User: What is the target, and where does the binder sit on it?

Model: The target is an Azospirillaceae protein containing a lysozyme inhibitor LprI-like N-terminal domain, and the sequence may cover only part of it. The site spans several helices and nearby loops, mixing hydrophobic and acidic side chains. The binder is an 81-residue minibinder with three helices.

User: Here are the sequences.

Target: MSGARKEPNMRCLSAMMLVILFGITPAYADDCENAVDQAAMNTCAAEAYAQADKQLNERYKEVMATLDPARQDALKQAQRDWIKYRDSHCKAEAAAVQGGTMYGAVLNACLAETTKDRVEKLK

Starting design: QEEEEETEDEKKFQQYMERLYLEGKKEYKKKAKEEKGDDYDAESELKAVQEFHEEFMKKMEKKLKKSGPKPLKLFRKMFGN

Predicted structure:
Amino acid sequence: MSGARKEPNMRCLSAMMLVILFGITPAYADDCENAVDQAAMNTCAAEAYAQADKQLNERYKEVMATLDPARQDALKQAQRDWIKYRDSHCKAEAAAVQGGTMYGAVLNACLAETTKDRVEKLK
Amino acid sequence: QEEEEETEDEKKFQQYMERLYLEGKKEYKKKAKEEKGDDYDAESELKAVQEFHEEFMKKMEKKLKKSGPKPLKLFRKMFGN
């Protein structure tokens, strides 16, 4: 009512555009579904990445403890190469929005997703 | 003051655009992964992301031009033109 200028521009555009333009129903939950603005979203994405990175380091140490020295050396090198790959890949993914305020959120979301996948591979 | 209300509208707009972009990107990657199966790789993932990005920018700019200059300016700031 008093926010008529606000509501048509914000809520109507978001809901209609998601369904009409892309055929996507917003039923997909993510780690940051409770973020209420861009600053909170950027912070949440960075926290999701930090948590995934911590989990990766813990899993890496667990796996290292089960390996003989030759396999330890091989995993150490593989992990170093994978980290370089992850960082380069996510920068490439975020490059589409480079220069915009979305860059951090896109980069961190990619880092979090990719790192979580790696944790599962290092069983 | 009216500045606080305008700032709140901008925050909600940014939140909606961020969620729309991140969710749409994830869906395009998911579809590409389903189509490629074991052939899904970094190149196909980056292609899916680029395809989504171009479609999102084209359709969203077209729509936001109808909403006045303020939403369009903020949109362009978010996504780097």
């Amino acid at each position: 009512m008093s926010g008529a200028r606000k509501e048509p521009n914000m809520r109507c555009l978001s809901a209609m555009m998601l369904v009409i333009l892309f055929g996507i129903t917003p039923a997909y939950a993510d780690d940051c579904e409770n973020a209420v603005d861009q600053a909170a979203m950027n912070t949440c994405a960075a926290e999701a990445y930090a948590q995934a990175d911590k989990q990766l380091n813990e899993r890496y140490k667990e796996v290292m403890a089960t390996l003989d020295p030759a396999r330890q050396d091989a995993l150490k090198q593989a992990q170093r190469d994978w980290i370089k790959y992850r960082d380069s890949h996510c920068k490439a993914e975020a490059a589409a929005v480079q220069g915009g305020t979305m860059y951090g959120a896109v980069l961190n979301a990619c880092l979090a997703e990719t790192t979580k996948d790696r944790v599962e591979k290092l069983k | 003051q009216e500045e606080e209300e305008e700032t709140e509208d901008e925050k909600k707009f940014q939140q909606y655009m961020e969620r729309l972009y991140l969710e749409g990107k994830k869906e395009y990657k998911k579809k590409a992964k389903e189509e490629k199966g074991d052939d899904y790789d970094a190149e196909s993932e980056l292609k899916a992301v680029q395809e989504f990005h171009e479609e999102f920018m084209k359709k969203m700019e077209k729509k936001l031009k109808k909403s006045g200059p303020k939403p369009l300016k903020l949109f362009r700031k978010m996504f780097g033109n």

How are replacements judged?

Model: Each trial is compared with the working design, the best one so far. All structures and outcomes are computed from models of the interface, not measured.

User: What does K26F do in the binder's first helix?

Model: The modelled interaction gets stronger. Lys26 only grazes the target's Asp30 and Glu113, and Phe26 only grazes Glu113, so direct contacts explain little. The binder shifts, bringing its Leu22 against target Ala109 and its Lys29 against Glu93, while its Tyr16 and Tyr21 lose some packing. The benefit may come from that repositioning. K26F enters the working design.

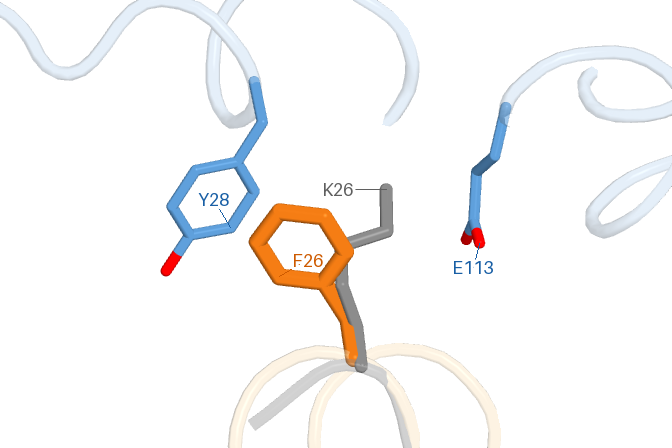
K26F is shown near target Tyr28 and Glu113, with the old side chain gray, the new one orange and target residues blue. Each close-up shows one of several predicted models, with close polar atoms joined by dashes; the text follows the consensus of the predictions, so the two can differ.

User: And Y21A, on the same helix?

Model: Predicted affinity falls sharply. The binder's Tyr21 rests on the target's Met102 and Val106, and with alanine there is no reliable placement of the binder. The ring probably anchors the helix on this hydrophobic patch, which a methyl group cannot cover. Tyr21 stays.

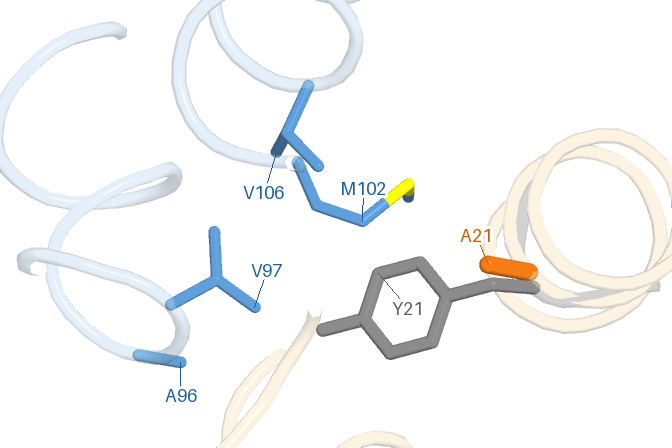
Y21A is overlaid on the earlier pose beside target Ala96, Val97, Met102 and Val106.

User: What about K29R?

Model: It scores below the working design. The binder's Lys29 forms salt bridges with the target's Glu93 and Glu113 and also packs against Glu93. In a shifted pose, arginine keeps only the Glu113 bridge. The charge is unchanged, so lysine's shape seems better suited to reaching both acids, and it is retained.

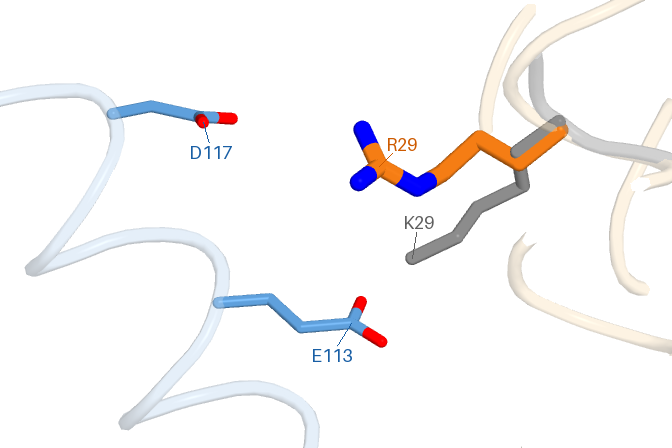
K29R is shown with target Glu113 and Asp117.

User: How does E45R fare in the second helix?

Model: The modelled interaction gets weaker. The binder's Glu45 packs against and hydrogen-bonds to target His89, but lies near the like-charged Glu93. Arginine removes that repulsion and keeps the packing, yet gains no salt bridge and loses the hydrogen bond. The pose moves, and binder Lys29 stops packing on Glu93. The long, positive side chain may fit poorly here, so Glu45 remains.

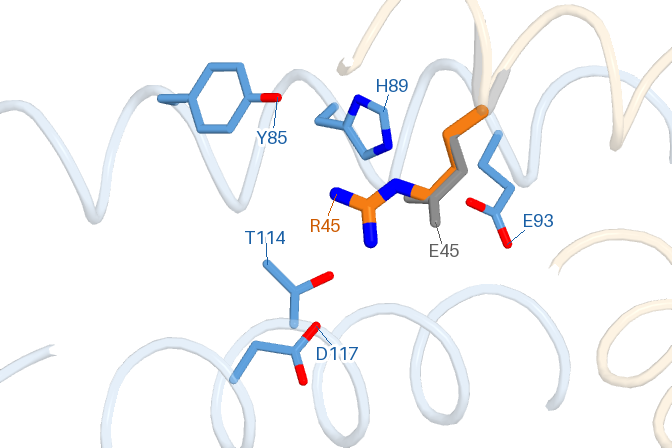
E45R is shown among target Tyr85, His89, Glu93, Thr114 and Asp117.

User: What happens with E8P, near the binder's N-terminus?

Model: It is predicted to be harmless, with no clear gain. Neither glutamate nor proline makes lasting contact with the target. Proline often disrupts helices, but may be tolerated this near the start of one. The pose adjusts and adds packing elsewhere, without benefit, and the replacement is left out.

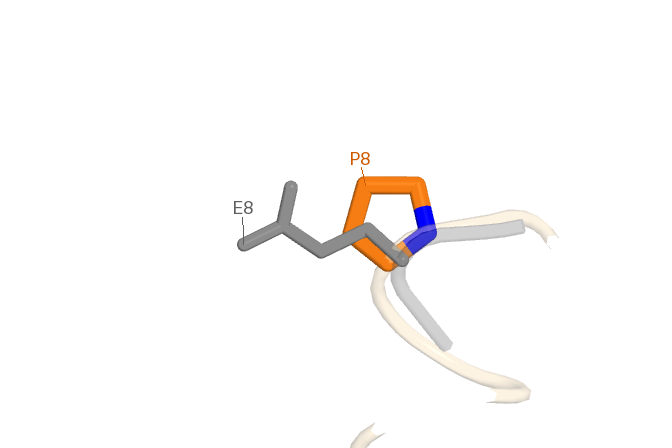
E8P is shown with no target residue close enough to draw.

User: And E18Y, back in the body of the first helix?

Model: Predicted affinity hardly moves. The binder's Glu18 packs against target Met41 and Met102 and hydrogen-bonds to the Asn42 backbone. In a shifted pose, tyrosine keeps both methionines, adds Cys32 and Ala105, and hydrogen-bonds to Asp30 instead. There is apparently room for a ring, but more contact does not mean a better design. Glu18 is kept.

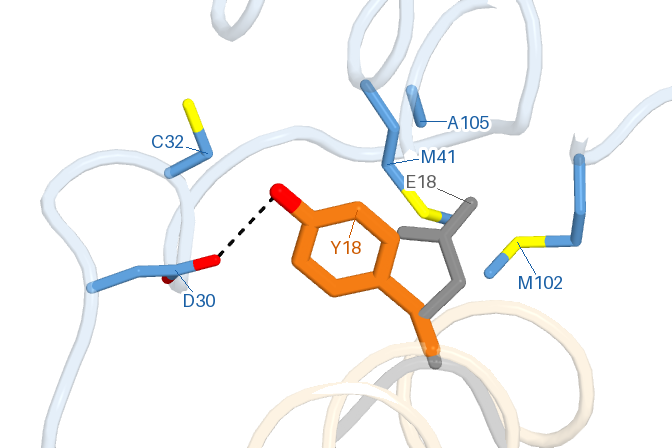
E18Y is shown with target Asp30, Cys32, Met41, Met102 and Ala105.

User: What does Q15I do?

Model: Predicted affinity rises. In the working design, the binder's Gln15 only brushes target Ala39, Ala40 and Met41, whereas isoleucine packs against Val36, Asp37 and Met41. A branched hydrophobic side chain plausibly suits the valine and methionine surfaces better than an amide.

The pose also shifts: binder Lys11 meets Asp37, Gln14 meets Q38's side chain and Arg19 hydrogen-bonds to the Cys32 backbone, although Leu22 leaves Ala109. Q15I joins K26F in the working design.

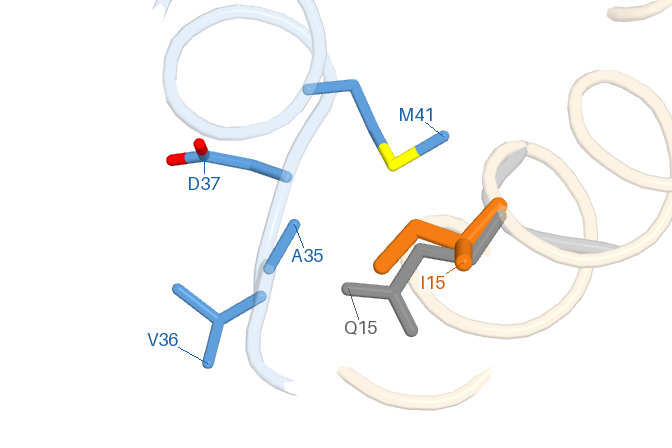
Q15I is shown with target Ala35, Val36, Asp37 and Met41.

User: What about F79L, in the third helix?

Model: It scores level with the working design. Phenylalanine and leucine both lie against the target's Val97 and Met102, suggesting that this spot needs a hydrophobic group but not necessarily a ring. Binder Tyr21 picks up Val97 while Met78 loses its packing on Met102. Phe79 stays.

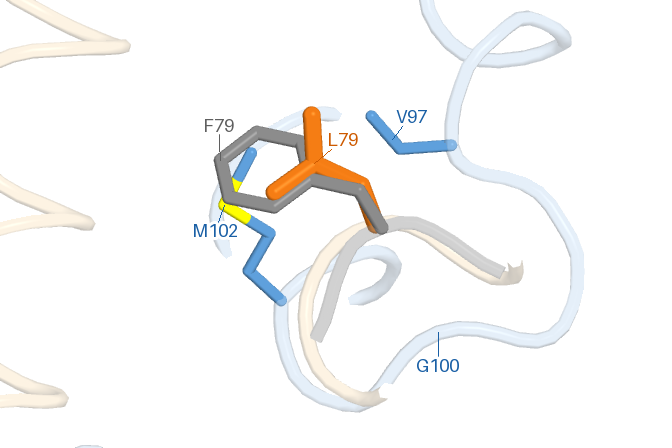
F79L is shown with target Val97, Gly100 and Met102.

User: And Y16E, in the first helix?

Model: The modelled interaction is essentially unchanged. The binder's Tyr16 has no persistent target contact by now, nor does glutamate, which probably explains why such different chemistry is tolerated despite a shift in pose. The replacement is not adopted.

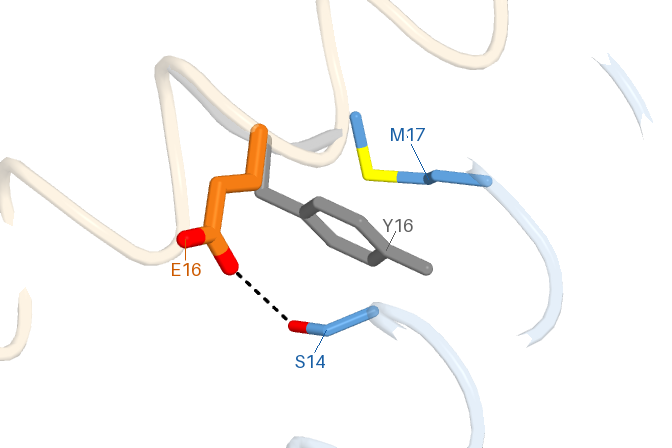
Y16E is shown near target Ser14 and Met17.

User: How does I15R compare?

Model: It is predicted to be harmful. Arginine hydrogen-bonds to the target backbone at Glu33 and Ala35, but gives up isoleucine's packing on Val36, Asp37 and Met41. As the pose moves, binder Arg19 also loses its bond to Cys32, and Gln14 leaves Gln38. With glutamine and arginine both behind isoleucine, hydrophobic packing appears to matter more here than polar bonding. Ile15 is retained.

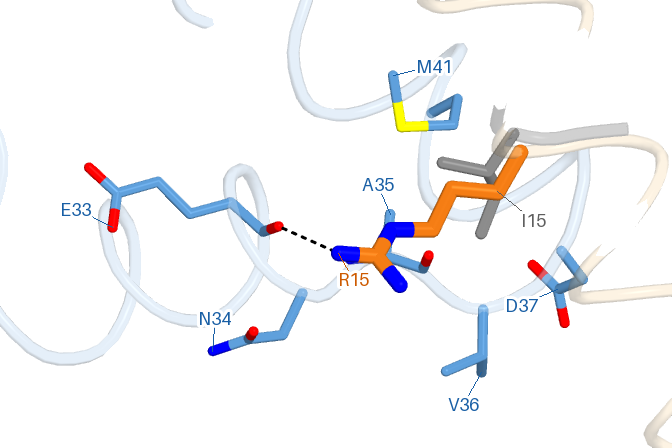
I15R is shown with target Glu33, Asn34, Ala35, Val36, Asp37 and Met41.

User: What happens with K11L?

Model: Predicted affinity falls. Both side chains pack against the target's Asp37, but leucine lacks a positive charge to complement that acid. This is a tentative explanation, since the binder's Lys11 shows no salt bridge. Farther along, binder Phe26 loses the packing it now has on Ile24 and Glu113. Lys11 stays.

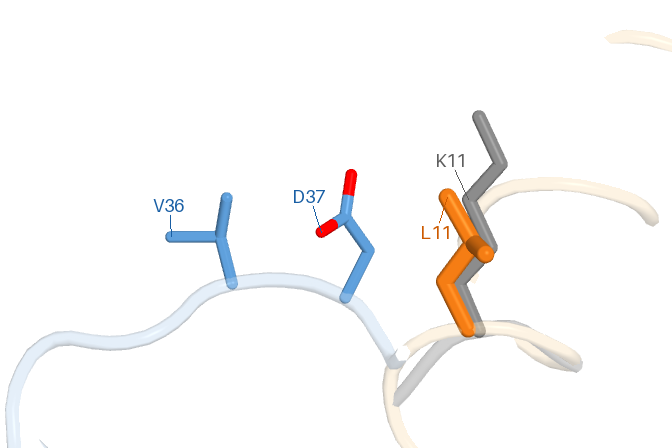
K11L is shown beside target Val36 and Asp37.

User: And E45I, in the second helix?

Model: This scores about the same as the working design. Isoleucine still packs on target His89, giving up both the hydrogen bond and the repulsion from Glu93, and the pose shifts. Those changes may offset each other. The bond looks dispensable, so its loss alone is unlikely to explain the arginine result. Glu45 is kept.

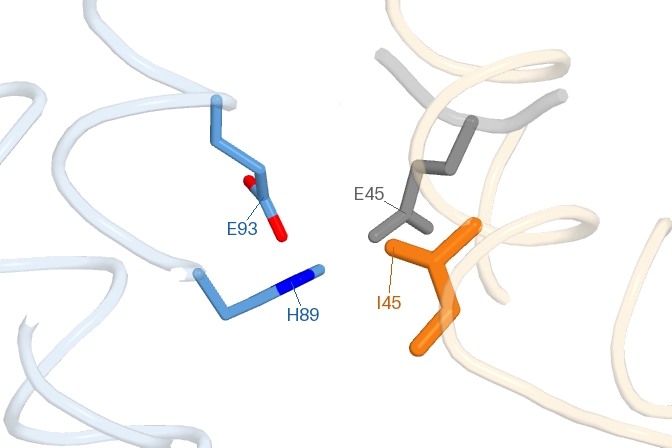
E45I is shown with target His89 and Glu93.

User: What does L22Q do in the first helix?

Model: Predicted affinity holds steady. The binder's Leu22 packs against target Tyr28 and Val106, while glutamine hydrogen-bonds to the Ala105 backbone instead. The pose shifts, and binder Arg19 gains a salt bridge with Asp30 as Glu18 loses a hydrogen bond to Gln38, an exchange that seems to balance overall.

Binder Phe26 again leaves Ile24 and Glu113, this time at no net cost, so that loss may not account for K11L. Leu22 remains.

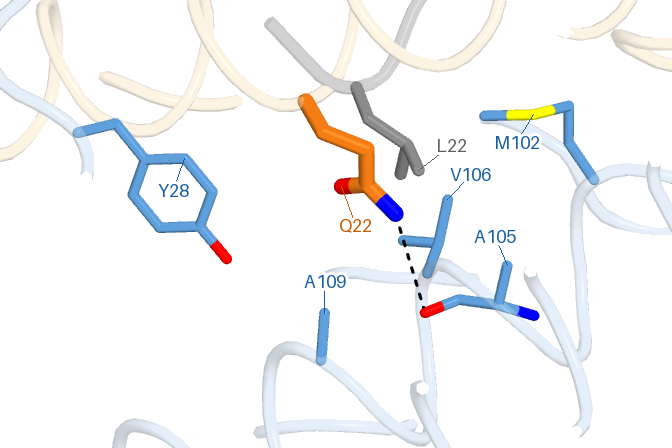
L22Q is shown with target Tyr28, Met102, Ala105, Val106 and Ala109.

User: How about Q50K, in the second helix?

Model: It is predicted to be neutral. Neither side chain holds a steady contact with the target, so the added charge seems to find no partner. The working design keeps Gln50.

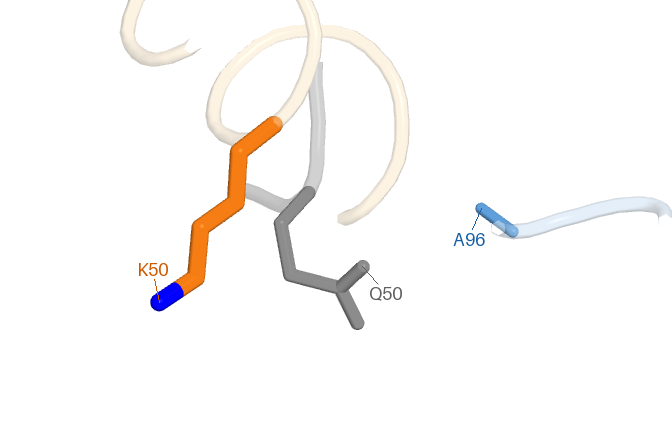
Q50K is shown near target Ala96.

User: And R19A, in the first helix?

Model: The modelled interaction gets much weaker. The binder's Arg19 hydrogen-bonds to the target backbone at Cys32 and Glu33 and packs against Glu33 and Met41. Alanine does none of this, merely skimming Ser14 in a shifted pose. Arginine's reach and hydrogen-bond donors probably fasten the helix to this stretch of backbone, and it stays.

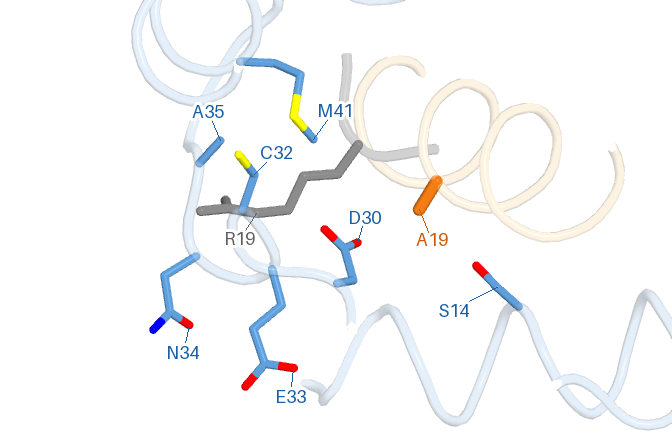
R19A is shown with target Ser14, Asp30, Cys32, Glu33, Asn34, Ala35 and Met41.

User: What about L46A, in the second helix?

Model: Predicted affinity shows no real change. The binder's Leu46 lies against target His89, Ala92 and Glu93, while alanine has no lasting contact. The pose shifts, and binder Lys29 stops packing on Glu93. The contacts do not explain why these losses are tolerated, though this largely polar patch may reward leucine little. The replacement is not carried forward.

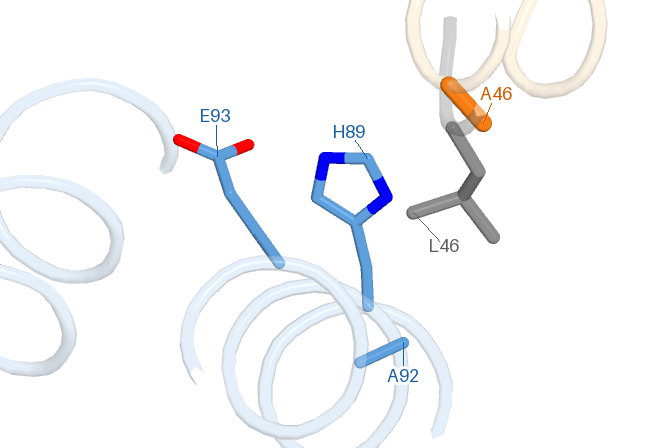
L46A is shown with target His89, Ala92 and Glu93.

User: Which design is best overall?

Model: The one carrying K26F and Q15I. It scores above the starting design and its interface is confidently predicted, though whether it really binds is unknown.

Final design: QEEEEETEDEKKFQIYMERLYLEGKFEYKKKAKEEKGDDYDAESELKAVQEFHEEFMKKMEKKLKKSGPKPLKLFRKMFGN

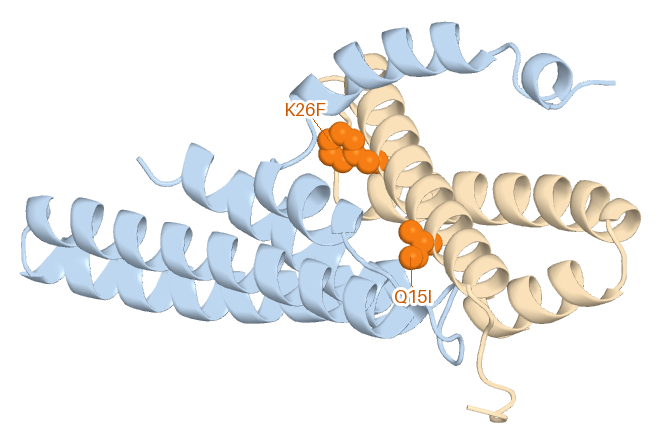
The final complex is shown with the target pale blue, the binder pale orange and the side chains that differ from the start as orange spheres.

User: So what does this target want from a binder?

Model: The predictions favor an interface carried by the binder's first helix. Tyr21 supplies a large ring against target Met102 and Val106, and Arg19 a long hydrogen-bond donor to the Cys32 and Glu33 backbone. They also favor hydrophobic Ile15 against Val36 and Met41, Lys29 between Glu93 and Glu113, and Lys11 beside Asp37. Phenylalanine is preferred to lysine at binder position 26, perhaps indirectly.

Binder positions 8, 16, 18, 22, 46, 50 and 79 each tolerate the single replacement tried, and position 45 accepts isoleucine. The predictions argue most strongly against alanine at 19 or 21, and also against arginine at 15, 29 or 45 and leucine at 11.